# Side-chain edits in a minibinder against Trypanosoma LSM12

The target is the PBP1-interacting protein LSM12 from Trypanosoma.

Target sequence: MPVCNNDSQLIGLGVSVTLADDTTVNGTVYTYNSSEGLLVLFQGFSGSNPNVKIIRTPFIKEVTALRDNEEKLPPQLEAKARLPSMQAARDRSLFKHASSQLRNAKDKRNQLLQTDDQKTPIAALDTLIKLERIYPDIHWDKDAGVIRFNQDVVVKGKPDWTSPAVVIAEGAGDISRSLMERVQKTLSKK

Starting binder sequence: SRDIRESFRISFEGPPGEVISDEELFLLYSIVSDIFEELGIEPSPDEIFEILLFRLAKFNFKFSKN

Folding the sequences together gives this model.
């Protein structure tokens, strides 16, 4: 069991964290590195799915220990819990493909968000990313406020982006109608 | 791949609009990758970066200027 500094002593500790916006987050410390400015909390499972919160430590106002923390780190996480380190991250980033993949992801995000002052609403981003995985030539049409497939087929928030809807132009041909049906099916999947 | 986007409740807390450096993105990538690996889930690097892109939508990135 490594004991290098205060950071490692927090691993596995139940904490209550007050953020700069006065919200409170409870969880079990998975990892913490004060010099890198990160705190990672495990917040239990929703079914088989872990709940994890990553917090930039300058956003923290206060951390207090929980007396009755019921959320223990899963054994598989506890065995691997480590201090995050820029050196370890740099060693992983020496893989040229990982650096290339990050640049591609940033370029894709900028393309999707139309980086000027006419931005994809953050609420639409989830829908745009989901659709782009299947339909790689789509983009945000800032003038119309929609996700555009072609002249005929778009997706818009209706009434808002929690309810994205496919809209097709009047008089659209069979190809566009078929596309609309496929997109609607995609949007219906979770 | 469905499990990656819809199943994980990974969230990031920090000031909206704050700039995130490439080094911070690689650190976040390694943390997320380690958690997935430890839970027996093997998303592709593209899937991990998609999660980061989505979860970091309220932040800005540094970009190289050409």

All structures and binding outcomes here are computed predictions, with no affinity measurements behind them.

## Phe26Ile

Phe26, in the binder's first helix, packs against target Ala98, Ser99 and Leu102. According to the structural model, Phe26Ile leaves binding essentially unaffected, and the starting design stays. Isoleucine keeps Ala98 and Leu102 and trades Ser99 for Phe95, suggesting that this hydrophobic patch does not require an aromatic ring.

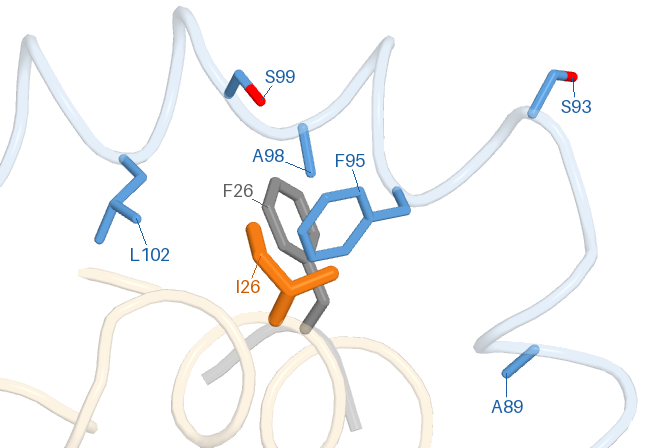
Phe26Ile near target Phe95, Ala98, Ser99 and Leu102, with the old side chain gray, the new one orange and target residues blue. Only one of the repeated predictions is pictured each time, with dashes for its possible hydrogen bonds; a bond that most other predictions lack is treated as absent in the text.

## Leu28Arg

Leu28, in the same helix, rests on target Ile54. Applied to the starting design, Leu28Arg is predicted to disfavor binding and is dropped. The model cannot place this binder reliably, so new contacts are unknown. Burying a charge against isoleucine is a plausible cost.

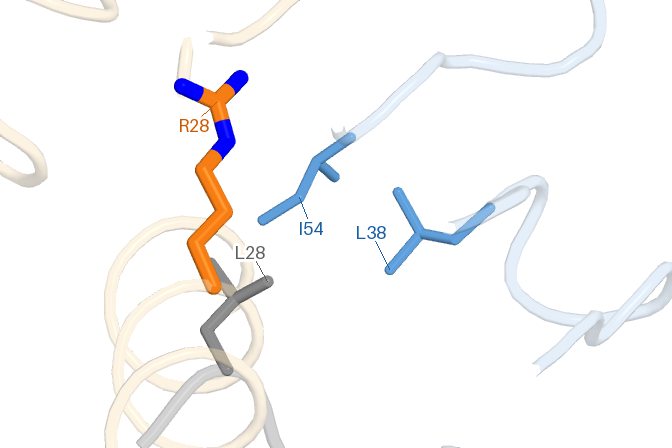
Leu28Arg with target Leu38 and Ile54.

## Ser1Tyr/Ile35Ala/Ser64His

Ile35, in the first helix, packs against target Tyr30 and Val52. Near the binder's ends, Ser1 has no stable contact and Ser64 grazes target Arg103. This variant shows much poorer predicted binding and is discarded. No reliable binding arrangement emerges. A cavity left by alanine is the likeliest cause, although no edit is isolated.

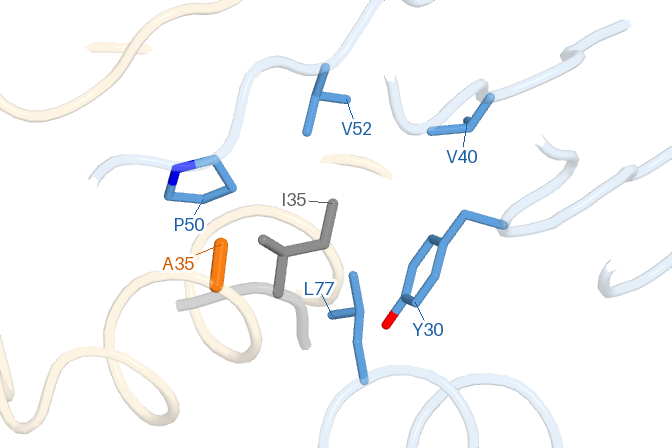
Ile35Ala with target Tyr30, Val40, Pro50, Val52 and Leu77.

## Gly14Ala/Glu38Gln/Asp46Gln

Gly14, just after the binder's strand, lightly touches target Arg56 and Phe59. Glu38, in the first helix, hydrogen-bonds to target Tyr30 and packs against Leu77 and Lys80, while Asp46, in the second, grazes target Gln101.

The predicted effect on binding is favorable, and this becomes the best design so far. Ala14 packs against target Arg56, Gln38 keeps the Leu77 and Lys80 contacts, and Gln46 adds packing and a backbone hydrogen bond with Gln101. The closer contacts at positions 14 and 46 may help, but the three edits share the credit.

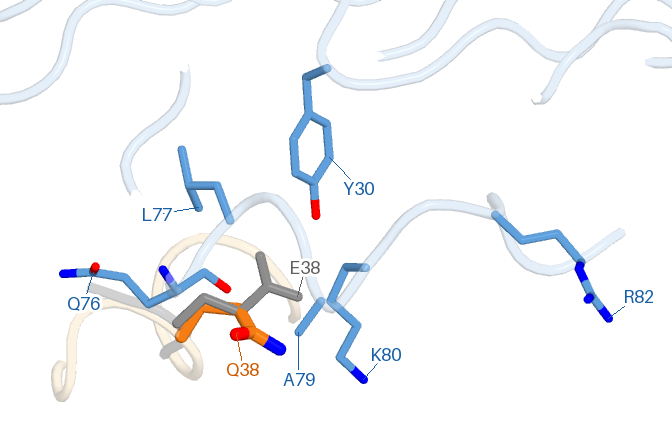
Glu38Gln with target Tyr30, Gln76, Leu77 and Lys80.

## Ser11Glu

Ser11, in the binder's strand, pairs through its backbone with target Val52 and Ile54 and hydrogen-bonds to Lys53. The modelled strength of binding persists with Ser11Glu, which is not adopted. Glutamate preserves the pairing and forms a salt bridge with Lys53, apparently an even exchange.

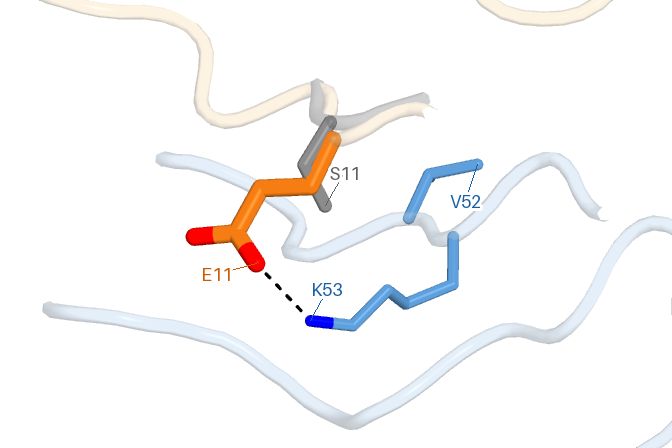
Ser11Glu with target Val52 and Lys53.

## Glu24Leu

Glu24, early in the first helix, forms a salt bridge with target Arg56. If tested, Glu24Leu is expected to come out ahead of the best design so far, and it is carried forward. Leucine only grazes Arg56, while binder Phe49 and Phe63 gain packing against target Gln101 and Lys106. Salt bridges are lost here and elsewhere, so the contacts do not clearly explain the gain.

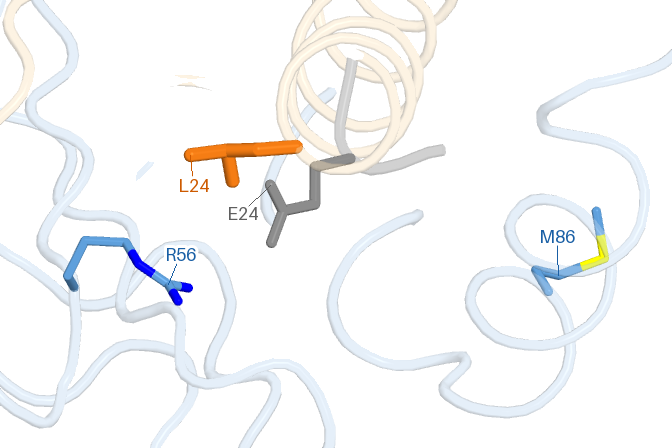
Glu24Leu with target Arg56 and Met86.

## Ala57Glu

Ala57, in the loop after the second helix, makes slight contact with target Leu125. According to the structural model, Ala57Glu decreases binding, so alanine stays. Glutamate forms a salt bridge with target Arg109 and packs against Leu125. These contacts do not account for the loss, though the site may have little room for a larger side chain.

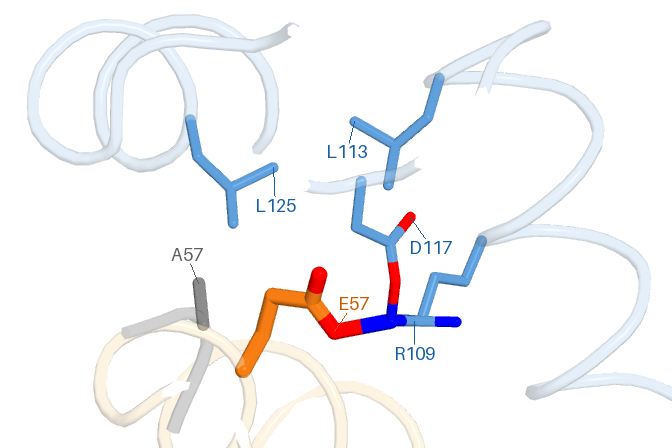
Ala57Glu with target Arg109, Leu113 and Leu125.

## Arg5Phe/Glu6Asn/Phe12Asp

In the binder's opening loop, Arg5 and Glu6 graze target Glu132 and Arg133, respectively. Phe12, in the strand, packs against target Ile54 and Arg56. Applied to the best design so far, the set is binding-neutral in the model and is not kept. Phe5 packs against target Ile129, Asn6 brushes Asp126, and Asp12 only skims Lys53 and Ile54. New packing may offset what position 12 loses.

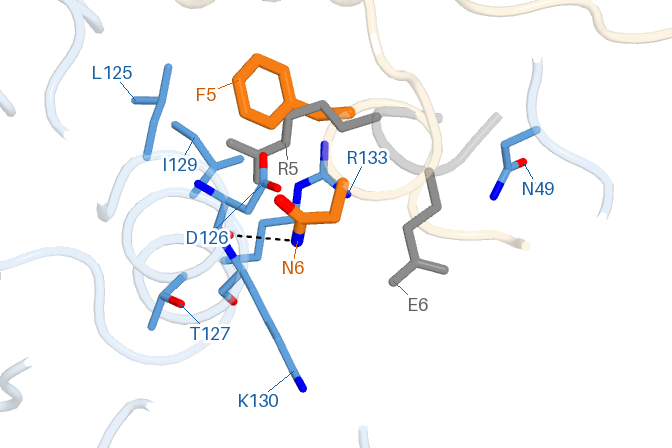
Arg5Phe/Glu6Asn with target Asn49, Asp126, Ile129 and Arg133.

## Phe12Trp/Glu37Thr/Ala57Leu

Phe12 lies against target Ile54 and Arg56, Glu37 in the first helix forms a salt bridge with target Arg90, and Ala57 grazes target Leu125. The variant shows poorer predicted binding and is set aside. Trp12 adds target Leu38 to its contacts, Thr37 loses the bridge, and Leu57 only brushes Arg109. Crowding at position 57 would fit the Ala57Glu result, but either of the other edits could be responsible.

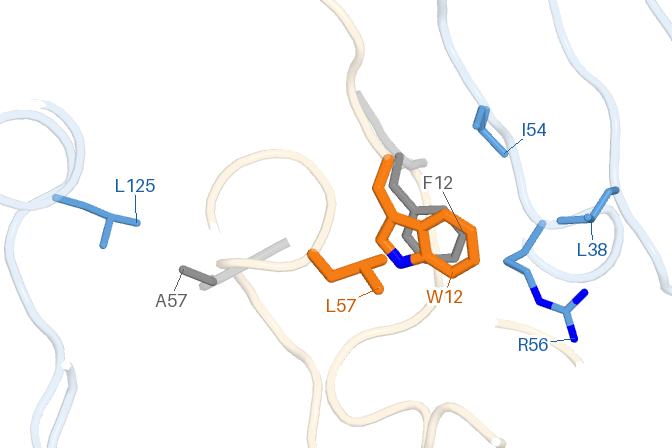
Phe12Trp/Ala57Leu with target Leu38, Ile54, Arg56 and Leu125.

## Ser11Glu with Leu24 present

Ser11 still hydrogen-bonds to target Lys53 in the best design so far. The computed effect of Ser11Glu on binding is again neutral, and serine stays. The salt bridge with Lys53 forms as before and the backbone pairing holds, suggesting that either polar partner serves this lysine.

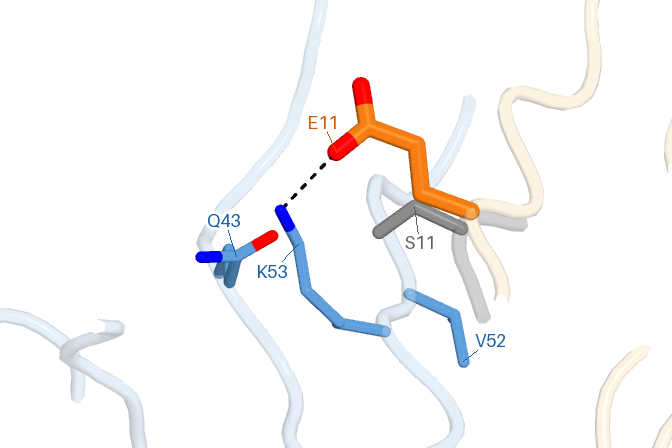
Ser11Glu with target Gln43, Val52 and Lys53.

## Asp3Ile

Asp3, in the opening loop, has no lasting contact with the target. For the Asp3Ile variant, predicted binding strength holds steady, and the edit is not retained. Isoleucine finds no partner either, so this position probably lies outside the working interface.

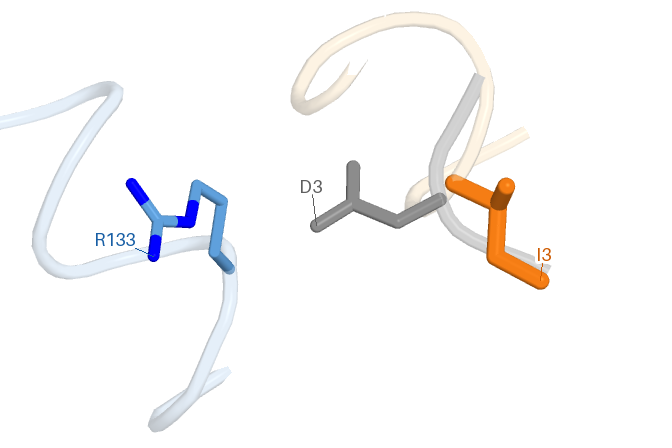
Asp3Ile with target Arg133.

## Glu13Leu

Glu13, in the strand, packs against target Leu19, Lys53, Ile55 and Phe59, forms a salt bridge with Lys53, and pairs with the backbone of Ile54 and Arg56. If tested, Glu13Leu is predicted to come out level with the best design so far, which stays. Leucine keeps the packing and pairing without the bridge, implying that charge is dispensable here.

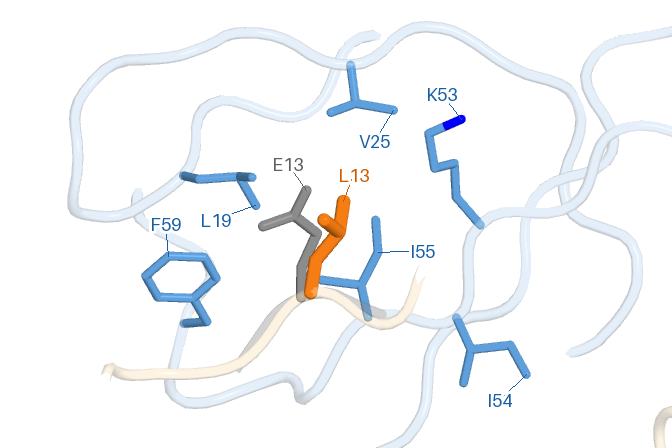
Glu13Leu with target Leu19, Lys53, Ile55 and Phe59.

## Arg5Trp/Ser7Asn

Arg5 grazes target Glu132, and Ser7, in the same loop, grazes target Asn49 and Pro50. According to the structural model, the pair leaves binding about the same, and neither edit is kept. Trp5 packs against target Ile129 and Arg133, and Asn7 against Asn49. Contacts made by this possibly mobile loop seem to add little.

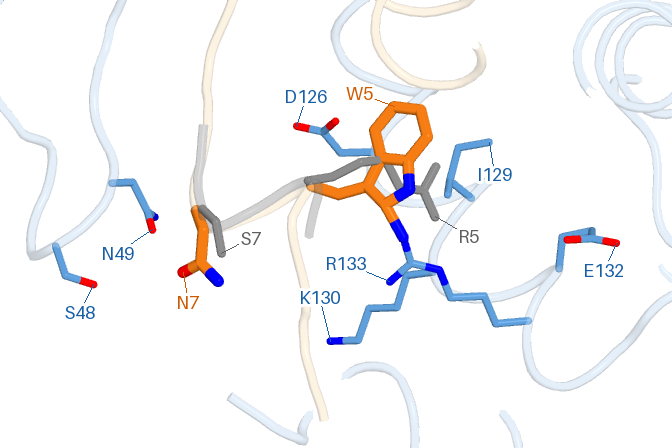
Arg5Trp/Ser7Asn with target Asn49, Ile129 and Arg133.

## Arg9Ile

Arg9, in the strand, makes backbone hydrogen bonds with target Pro50 and Val52. Applied to the best design so far, Arg9Ile disfavors binding in the model and is dropped. Isoleucine packs against target Asn49, Pro50 and Asn51, but the hydrogen bond to Pro50 disappears, as does binder Phe8's packing on that proline. This largely polar site may prefer arginine's long, hydrogen-bonding side chain.

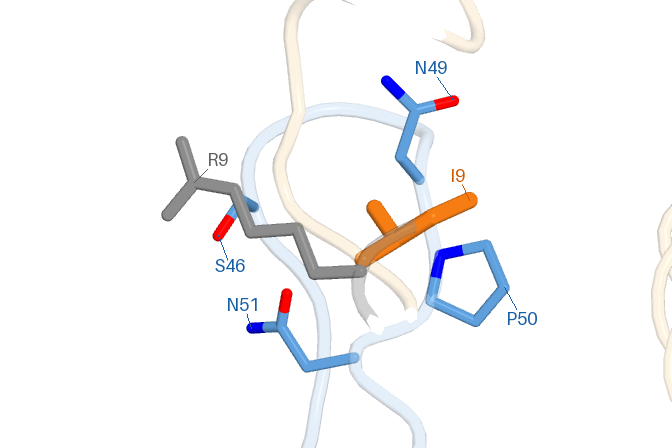
Arg9Ile with target Ser46, Asn49, Pro50 and Asn51.

## Glu6Asn

Glu6 makes only marginal contact with target Arg133. On its own, the Glu6Asn variant shows unchanged predicted binding and is not adopted. Asparagine has no stable partner, so there was probably little to lose.

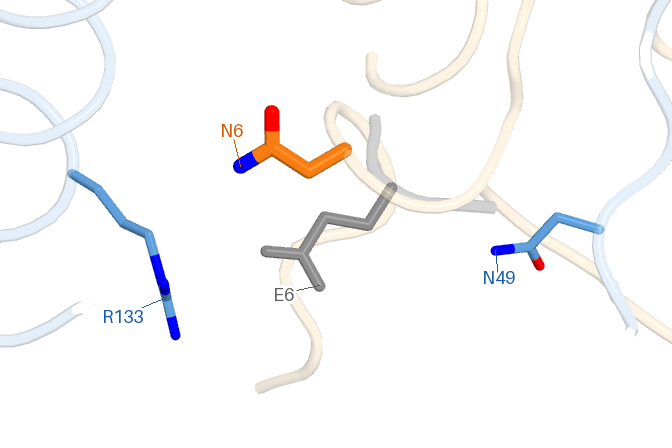
Glu6Asn with target Asn49 and Arg133.

## Ile10Leu/Leu27Arg

Ile10, in the strand, packs against target Ile54, and Leu27, in the first helix, against target Glu36 and Leu38. The modelled effect on binding is favorable, making this the best design so far.

Leu10 now touches target Val52 as well as Ile54. Arg27 keeps leucine's contacts, reaches target Met86 and forms a salt bridge with Glu36. Arginine plausibly suits this mixed site because its aliphatic stem packs while its tip meets the acid, although the two edits are not separated.

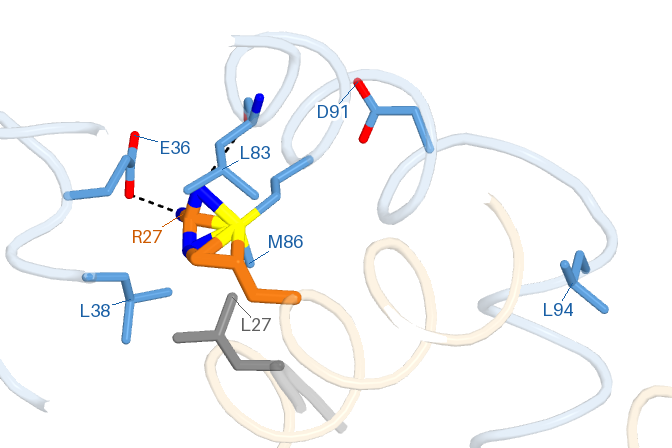
Leu27Arg with target Glu36, Leu38 and Met86.

## Arg27Glu/Phe49Val/Glu50Tyr

Arg27 pairs with target Glu36 and packs against Leu38 and Met86. In the second helix, Phe49 packs against target Ala98 and Leu102, while Glu50 has no stable partner. For this variant, predicted binding strength shrinks sharply, and the edits are discarded.

The binder shifts on the target. Glu27 loses the salt bridge and hydrogen-bonds to target Asn33, Val49 touches Phe95, Ser99 and Leu102, and Tyr50 meets Leu102 and Asp126. Binder Ile31 also loses target Ile54 and Leu83. Repulsion from Glu36 and reduced bulk at position 49 are both possible causes.

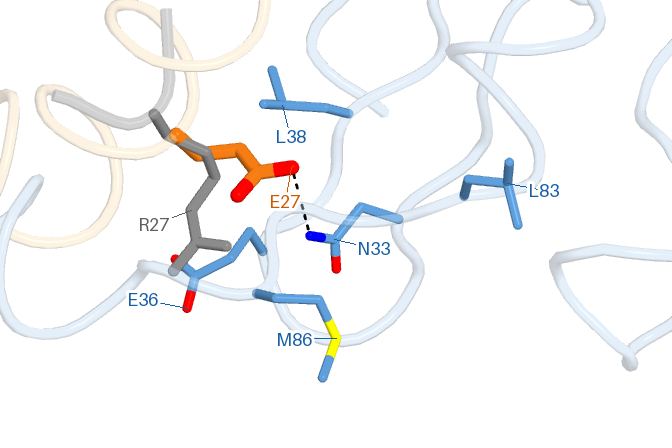
Arg27Glu with target Asn33, Glu36, Leu38 and Met86.

## Arg9Asp/Ser30Phe/Pro45Tyr

Besides its strand pairing, Arg9 now packs against target Ser46 and Asn51 and hydrogen-bonds to the backbone of Pro136 and Ile138. Ser30, in the first helix, grazes target Ala89, and Pro45, in the second, rests on target Leu94. If tested, the variant is expected to fall behind the best design so far, and it is not kept.

Asp9 retains the pairing but loses target Ser46, Pro136 and Ile138. Phe30 packs against Leu94, and Tyr45 against His97 and Gln101. Losing arginine's reach would agree with the Arg9Ile result, though the other edits may contribute.

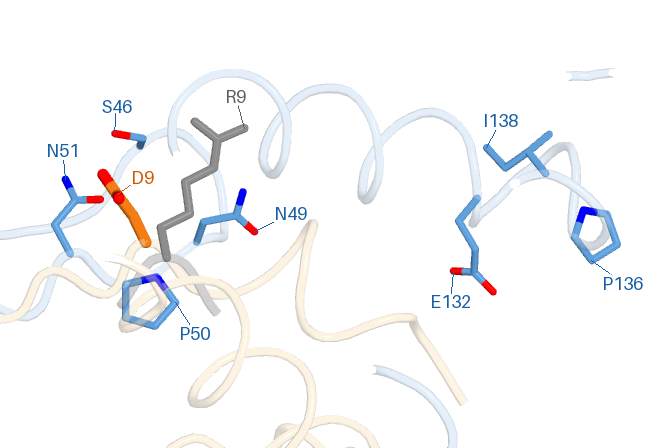
Arg9Asp with target Ser46, Asn51, Pro136 and Ile138.

## Final design and target preferences

The best design overall carries Ile10Leu/Gly14Ala/Glu24Leu/Leu27Arg/Glu38Gln/Asp46Gln. It is predicted to bind far better than the starting design, with a confidently modelled interface.

Final binder sequence: SRDIRESFRLSFEAPPGEVISDELLFRLYSIVSDIFEQLGIEPSPQEIFEILLFRLAKFNFKFSKN

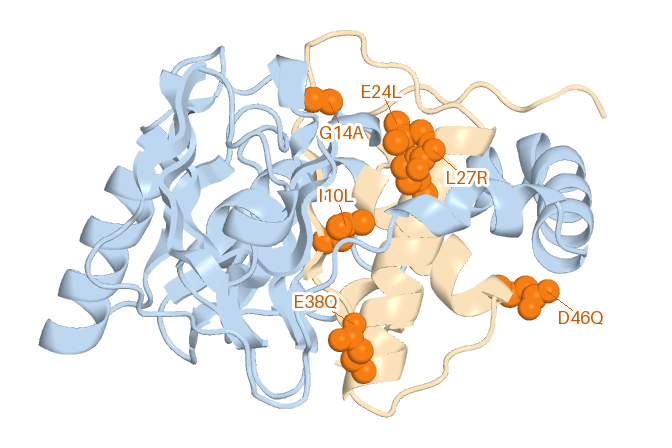
The final complex, with the target pale blue, the binder pale orange and side chains that differ from the start as orange spheres.

The predictions favor a binder whose strand, at positions 9 to 13, pairs with the target backbone from Pro50 to Arg56. Position 9 does best with arginine, position 11 accepts serine or glutamate, and position 13 accepts glutamate or leucine. Hydrophobic side chains at binder positions 10, 28, 31 and 35 cover target Tyr30, Val40, Val52 and Ile54, while those at 26 and 49 cover Ala98 and Leu102.

Around these patches, the model favors leucine at binder position 24 and alanine at 57. With support only from combined edits, it also favors arginine at 27 facing target Glu36, alanine at 14 and glutamine at 38 and 46.

The predictions argue against a charge at binder position 28 and, less directly, against a small residue at 35 or an acid at 27. Edits to the opening loop bring no predicted gain, and an added salt bridge alone is no assurance of one.